# Designing a minibinder against a DUF3219 family protein

The target is a DUF3219 family protein from Bacillaceae.

Target sequence: MIIVVRTIILNDYSISVNEYEEKKTKDGNLISITFDVTSEDYHDVTTLLYEGAFEVKIPERNREFKGTIQQYSTSITNLYEKGNVGEFKLSLLEKS

Starting binder: HLSQEEINELIKYAIEVRIELLISEIMQTFFAFLASTSQREKRALLRKIERLFRQLRRAIREFAKYATEEQTEFFAKHERLLSKAVKEAVAAS

This is the structural model for those sequences.
């Protein structure tokens, strides 16, 4: 059975993912996501990410675990303009 | 045959790219700081974060030459919020 992940929850913040990938690494499972953030939500989203570690929930896979941020980046989209949408890329390492 | 306006837009874009790369590097260095169990390593990471903040502030000043105050405040607000998060994490460690 193949389950397509469309939602990830970081603590209480729900993210609608554009892309989801999971890969086993020597340090654990690495979860990579891409999602959209509006210019209006940018600072709230980045402030959440400063926590660095989250209770991660993946409802479609009935999974819940503690994850830590490994990589973070944004696309270049003139987010300083109201109404614009940027693409965030985030990698989370699953802690056993 | 680029107009002056088109040249200024390219420069503004290049500075924005640098700002976003600096923010990304600060955040990645900060996440390494949070994860480290070595006080020596934490101090080195914090010194790197401080150097990167200086570079970020300079890049924001350059951006302001090509941008409105409102546009510049977008990045300045990010710098202030990220700096606050770093200071709080240092105080808690």
């Amino acid at each position: 059975m193949i389950i397509v992940v469309r939602t990830i929850i970081l603590n209480d913040y729900s993210i609608s993912v554009n892309e989801y990938e999971e890969k086993k690494t020597k340090d654990g499972n690495l979860i990579s996501i891409t999602f959209d953030v509006t210019s209006e939500d940018y600072h709230d989203v980045t402030t959440l990410l400063y926590e660095g570690a989250f209770e991660v929930k993946i409802p479609e896979r009935n999974r819940e675990f503690k994850g830590t941020i490994q990589q973070y980046s944004t696309s270049i989209t003139n987010l300083y303009e109201k109404g614009n949408v940027g693409e965030f890329k985030l990698s989370l390492l699953e802690k056993s | 045959h680029l107009s002056q306006e088109e040249i200024n837009e390219l420069i503004k874009y290049a500075i924005e790219v640098r700002i976003e790369l600096l923010i990304s590097e600060i955040m990645q260095t900060f996440f390494a700081f949070l994860a480290s169990t070595s006080q020596r390593e934490k101090r080195a990471l914090l010194r790197k974060i401080e150097r990167l903040f200086r570079q970020l502030r300079r890049a924001i000043r350059e951006f302001a030459k090509y941008a409105t105050e409102e546009q510049t405040e977008f990045f300045a607000k990010h710098e202030r919020l990220l700096s606050k998060a770093v200071k709080e994490a240092v105080a808690a460690s």

All structures here are computed, and every effect comes from a model's rating of the predicted interface, not from measurement.

## The target's Ile76–Lys82 loop and the binder's aromatic contacts

Q: Binder Val17, in helix 1, has no consistent contact with the target. What does Val17Tyr do?

A: Predicted affinity stays about level. Tyr17 finds no lasting partner either, so the larger ring seems to add little. The starting binder remains the best design so far.

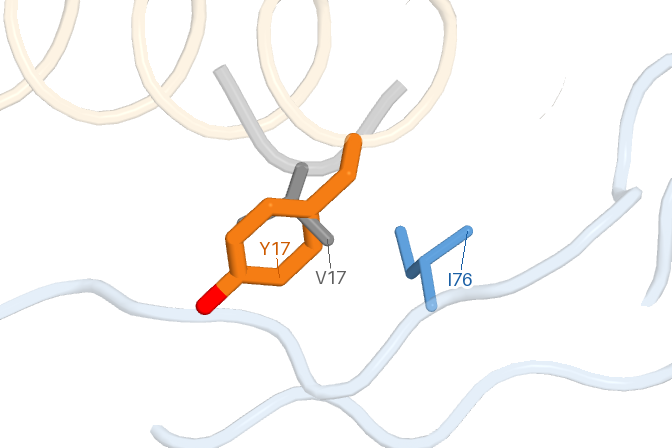
Val17Tyr with target Ile76; in close-ups, the old side chain is gray, the new one orange and target residues blue. Only one of the repeated predictions is pictured each time, with dashes for its possible hydrogen bonds; the text counts only contacts that most of the models share.

Q: Binder Tyr13, in helix 1, makes no regular target contact, while Gln71, in helix 3, rests on target Tyr80 and hydrogen-bonds to target Glu81. What follows from Tyr13His + Gln71Glu?

A: Predicted affinity hardly moves, and neither edit is kept. His13 grazes target Asn78, and binder Glu16 loses its hydrogen bond to that residue's backbone. Glu71 stays on Tyr80 but puts a negative charge near Glu81, which appears tolerable in this combination.

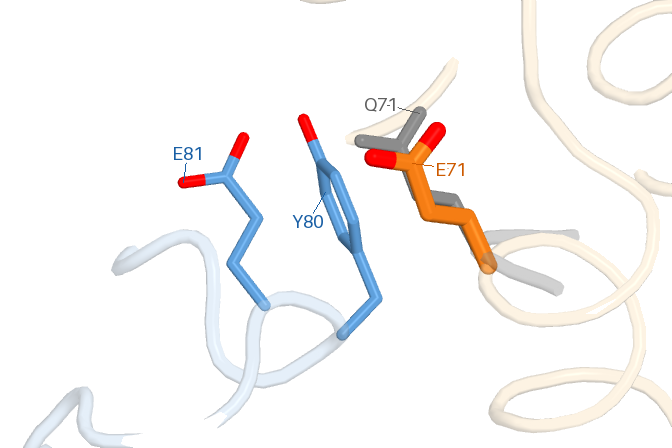
Gln71Glu with target Tyr80 and Glu81.

Q: Binder Phe31, in helix 1, lies against target Leu49, Tyr50, Gly52, Ile69 and Tyr72, and Phe63, in helix 2, touches target Tyr80. How does Phe31Tyr + Phe63Gly fare?

A: Predicted affinity falls. Tyr31 hydrogen-bonds to the Leu49 backbone but leaves Tyr50, Gly63 has no side chain to reach Tyr80, and binder Glu16 loses its bond to target Asn78. Lost aromatic packing or the flexibility of glycine in a helix could be responsible, but this mutant cannot separate the edits.

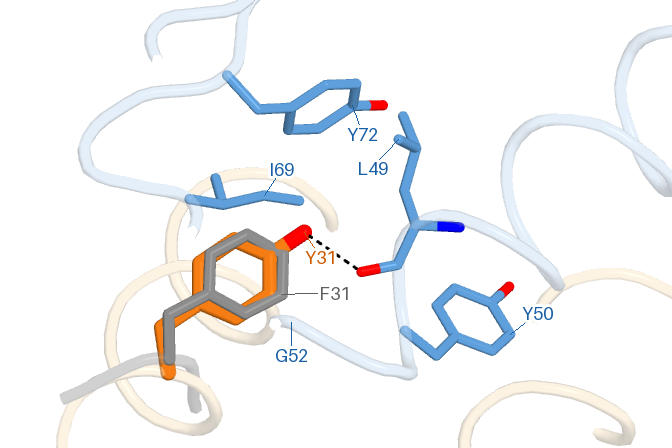
Phe31Tyr with target Leu49, Tyr50, Gly52, Ile69 and Tyr72.

Q: Binder Glu20, in helix 1, touches target Ile76, and Phe74, in helix 3, sits among target Tyr42, His43, Leu79 and Tyr80. What happens with Glu20Gln + Phe74Ser?

A: The pair lowers predicted affinity. Gln20 hydrogen-bonds to the backbone of target Thr77, but Ser74 retains only Tyr80. Binder Lys12 also loses target Tyr80, and binder Glu16 its bond to target Asn78. Removing a well-surrounded ring is a likely cause, though Gln20 may contribute.

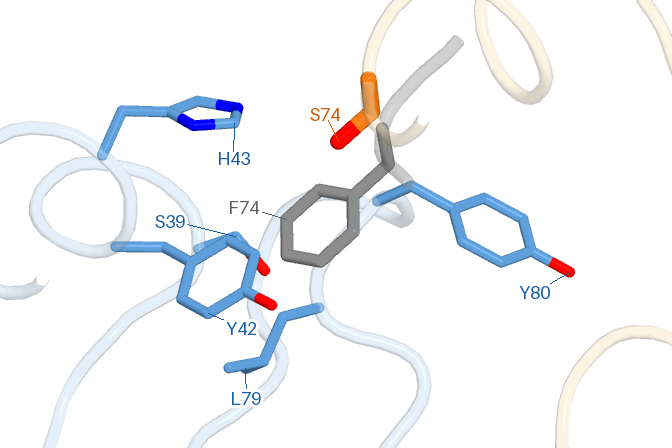
Phe74Ser with target Ser39, Tyr42, His43, Leu79 and Tyr80.

## Around the target's Tyr42, Tyr50 and Tyr72

Q: Binder Phe30, in helix 1, leans on target Tyr50. What is the effect of Phe30Ile?

A: Predicted affinity falls. Ile30 only brushes Tyr50. Both side chains are hydrophobic, so the difference probably lies in shape: a branched chain offers the tyrosine less reach and less flat surface than a ring.

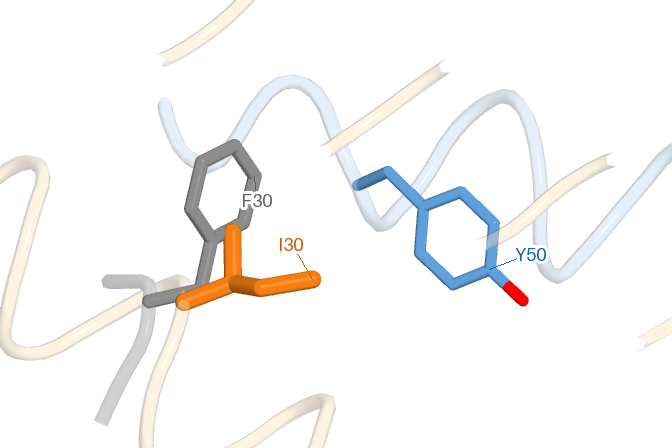
Phe30Ile with target Tyr50.

Q: Binder Gln28, in helix 1, hydrogen-bonds to the backbone of target Tyr72. What does Gln28Glu do?

A: There is little change in predicted affinity, and Gln28 stays. Glu28, whose charged side chain cannot donate a hydrogen bond, makes only glancing contact with Tyr72. The original bond seems to contribute little.

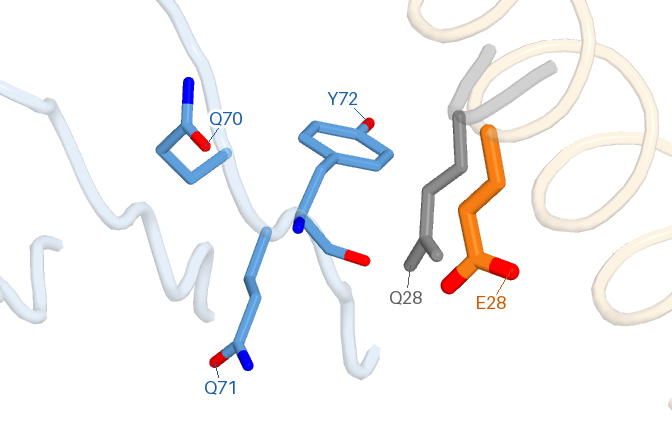
Gln28Glu with target Gln70, Gln71 and Tyr72.

Q: Besides contacting target Tyr42, His43, Leu79 and Tyr80, binder Phe74 hydrogen-bonds to His43 through its own backbone. How does Phe74Leu compare?

A: Predicted affinity falls. Leu74 keeps the same partners and the backbone bond, and binder His78 adds a backbone bond to His43, so the contacts do not explain the loss. Perhaps the phenyl ring fills this largely aromatic site more snugly.

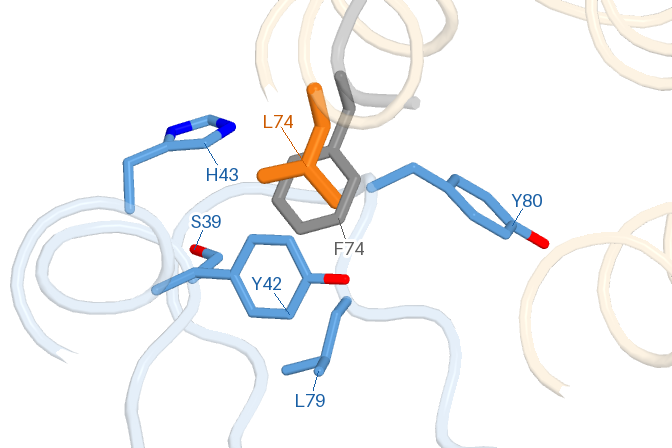
Phe74Leu with target Ser39, Tyr42, His43, Leu79 and Tyr80.

Q: Gln28Ala shortens the binder side chain that bonds to the backbone of target Tyr72. What is the result?

A: Predicted affinity is essentially unchanged, so the starting binder is still the best design so far. Ala28 has no persistent target contact. Together with the glutamate mutant, this suggests that a hydrogen bond can be visible in a model yet dispensable.

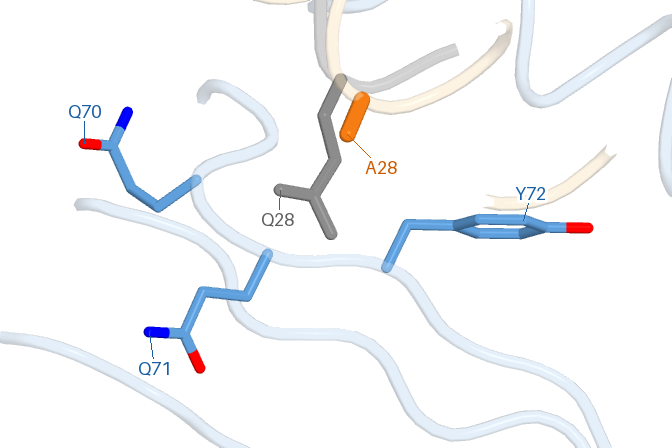
Gln28Ala with target Gln70, Gln71 and Tyr72.

Q: Binder His78, in helix 3, hydrogen-bonds to target Tyr42 and Tyr50 and lies against Tyr42 and Thr46. What comes of His78Glu?

A: Predicted affinity rises, and this mutant becomes the best design so far. Glu78 hydrogen-bonds to target Thr46 and Tyr50 while fitting against Tyr42, His43 and Thr46. A carboxylate is a good acceptor for hydroxyl groups, which may explain the gain. Elsewhere, binder Met27 picks up target Leu49, while binder Glu16 and Gln71 lose their bonds to target Asn78 and Glu81.

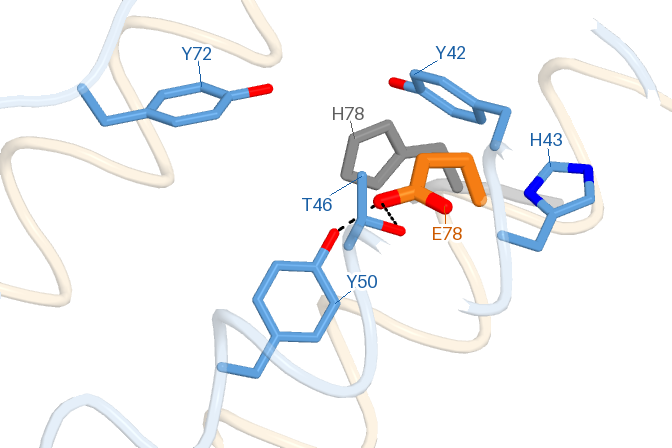
His78Glu with target Tyr42, His43, Thr46, Tyr50 and Tyr72.

Q: With Glu78 in place, binder Phe31 touches target Leu49, Gly52, Ile69 and Tyr72. What does Phe31Glu do?

A: Predicted affinity falls sharply. Glu31 merely skims Gly52, binder Phe30 comes off target Tyr50, and binder Glu20 and Gln28 lose hydrogen bonds to the target backbone, although Glu16 regains one. This mostly nonpolar patch probably cannot compensate for taking a charged group out of water, and the ring's packing is gone too.

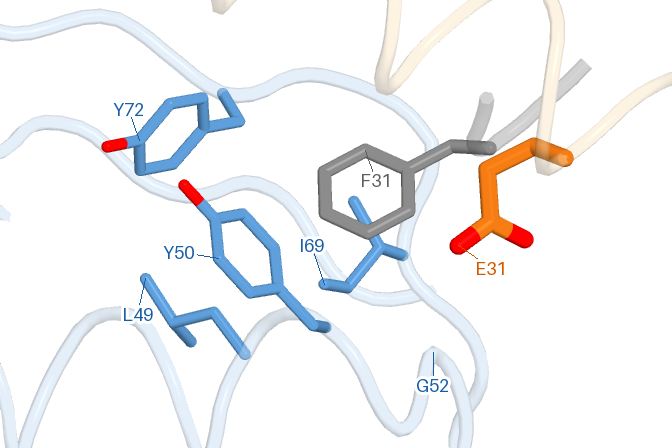
Phe31Glu with target Leu49, Tyr50, Gly52, Ile69 and Tyr72.

Q: Binder Met27, in helix 1, contacts target Leu49, Tyr50 and Tyr72. How does Met27Val fare?

A: Predicted affinity rises, and Val27 is carried forward with Glu78. Valine keeps both tyrosines but gives up Leu49, as does binder Phe31. Along the helix, binder Glu16 gains contacts with target Thr77 and Asn78, while binder Val17 loses target Ile76 and Glu20 its bond to Thr77. A shorter side chain may let the helix settle differently, but these mixed changes give no clear explanation.

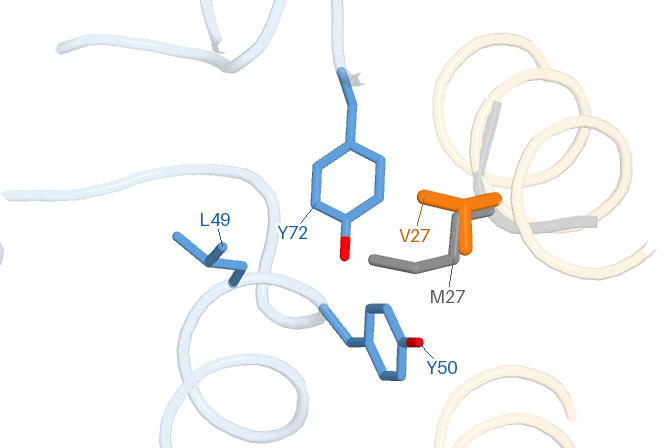
Met27Val with target Leu49, Tyr50 and Tyr72.

Q: Binder Val27 touches target Tyr50 and Tyr72, and binder Phe30 also meets Tyr50. What follows from Val27Glu + Phe30His?

A: The pair raises predicted affinity, and both edits join the best design so far. Each keeps the earlier packing, while Glu27 hydrogen-bonds to the Tyr50 side chain and His30 to its backbone. Binder Phe31 regains target Leu49 and Tyr50, and binder Glu20 bonds to target Thr77. Adding polar partners without sacrificing packing plausibly helps, though neither edit can be credited alone.

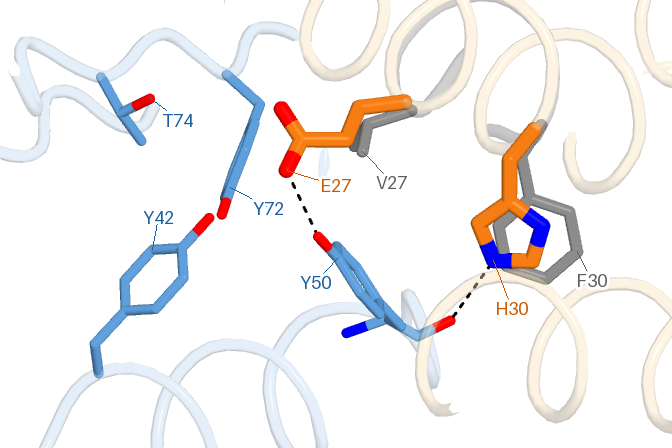
Val27Glu + Phe30His with target Tyr42, Tyr50, Tyr72 and Thr74.

## The target's Ser39–Glu51 helical face and its flanks

Q: Binder Glu78 now lies against target Tyr42, His43, Thr46 and Tyr50, hydrogen-bonding to Thr46 and Tyr50. What happens with Glu78Tyr?

A: There is a large fall in predicted affinity. Tyr78 touches target Tyr42 and Ile76 and makes neither hydrogen bond. Contacts shift elsewhere too: binder Leu81 gains target Thr46 and Thr47, but binder His30 stops packing against Tyr50 and binder Glu70 loses a salt bridge to target Lys82. The bulky ring probably cannot fit where the carboxylate meets the hydroxyls.

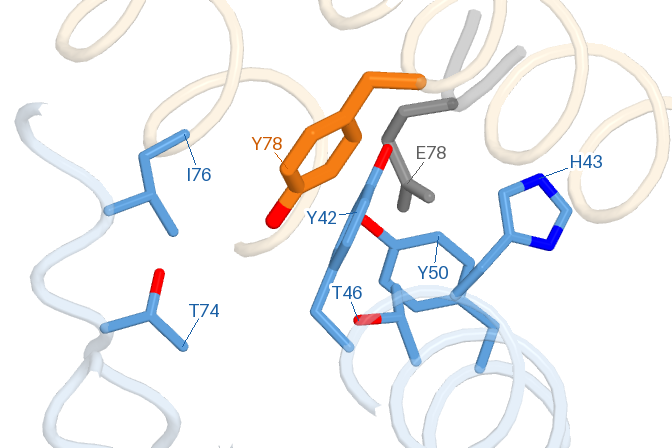
Glu78Tyr with target Tyr42, His43, Thr46, Tyr50, Thr74 and Ile76.

Q: Binder His30 rests on target Tyr50 and bonds to its backbone, while Phe74 sits among target Tyr42, His43, Leu79 and Tyr80. What does His30Phe + Phe74Trp do?

A: Predicted affinity falls. Phe30 keeps the packing without the hydrogen bond. Trp74 retains the old partners and adds hydrogen bonding to target Ser39, while binder Glu16 and Glu20 lose contacts with target Thr77. The cost could come from the missing His30 bond, the bulk of tryptophan, or both.

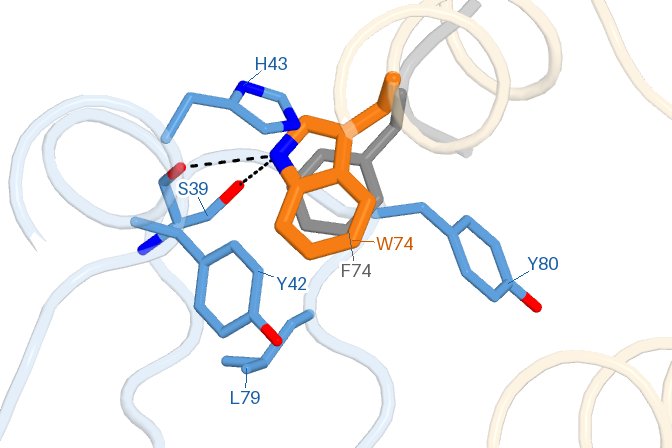
Phe74Trp with target Ser39, Tyr42, His43, Leu79 and Tyr80.

Q: Binder Phe31 now covers target Leu49, Tyr50, Ile69 and Tyr72. How does Phe31Val compare?

A: Predicted affinity falls steeply. Val31 makes only faint contact with target Ile69, Gln70 and Tyr72. Binder His30 loses its packing against Tyr50, and binder Gln28 and Gln71 lose their hydrogen bonds. Since nonpolar valine and charged glutamate both do poorly, the site seems to need the breadth of a ring.

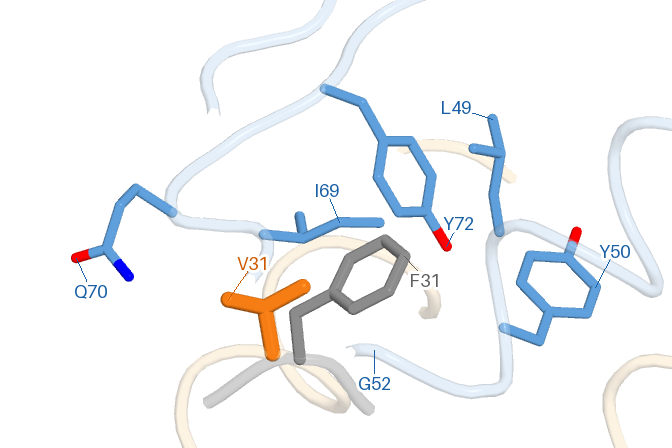
Phe31Val with target Leu49, Tyr50, Gly52, Ile69, Gln70 and Tyr72.

Q: Binder Gln71 touches target Tyr80 and hydrogen-bonds to target Glu81 in the best design so far. What is the effect of Gln71Arg?

A: Predicted affinity falls, so Gln71 stays. Arg71 keeps Tyr80 but forms no salt bridge with Glu81, despite their opposite charges. Binder Lys12 loses Tyr80, and binder Glu16 loses target Thr77 and Asn78. The longer side chain may disturb the fit against this loop, whereas the earlier glutamate was close to glutamine in size.

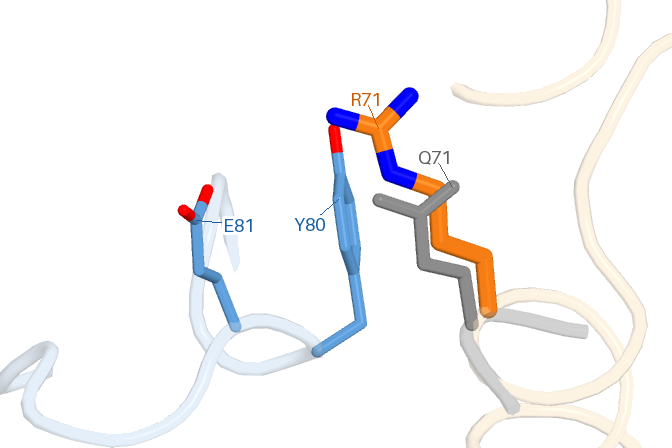
Gln71Arg with target Tyr80 and Glu81.

## The whole interface

The best design overall differs from the start by Met27Glu + Phe30His + His78Glu, and its predicted affinity is far higher, with a confidently modelled interface.

Final binder: HLSQEEINELIKYAIEVRIELLISEIEQTHFAFLASTSQREKRALLRKIERLFRQLRRAIREFAKYATEEQTEFFAKEERLLSKAVKEAVAAS

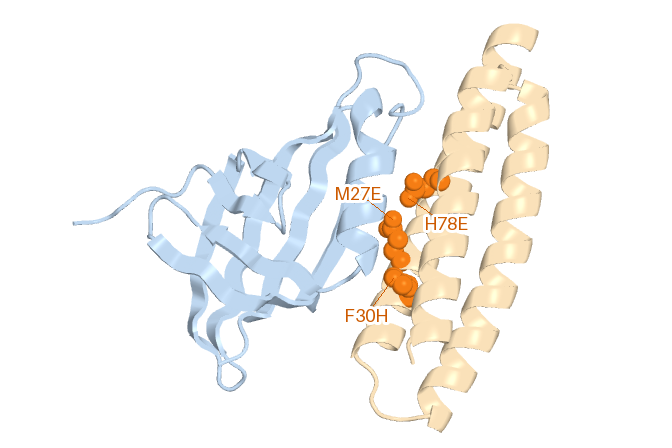
The final complex, with the target pale blue, the binder pale orange and the side chains that differ from the start as orange spheres.

The predictions favor phenylalanine at binder positions 31 and 74. Phe31 covers target Leu49, Tyr50, Ile69 and Tyr72, while Phe74 fits among target Tyr42, His43, Leu79 and Tyr80. Between these anchors, they favor side chains that both pack and hydrogen-bond around target Tyr50: glutamate at binder position 78, which also reaches target Thr46, and glutamate at 27 together with histidine at 30.

Binder positions 17 and 28 appear tolerant of the edits tried. The predictions argue most strongly against a small or charged residue at 31 and tyrosine at 78. They also disfavor isoleucine at 30, leucine at 74 and arginine at 71, while serine and tryptophan at 74, tyrosine at 31 and glycine at 63 are suspect on the evidence of paired edits alone.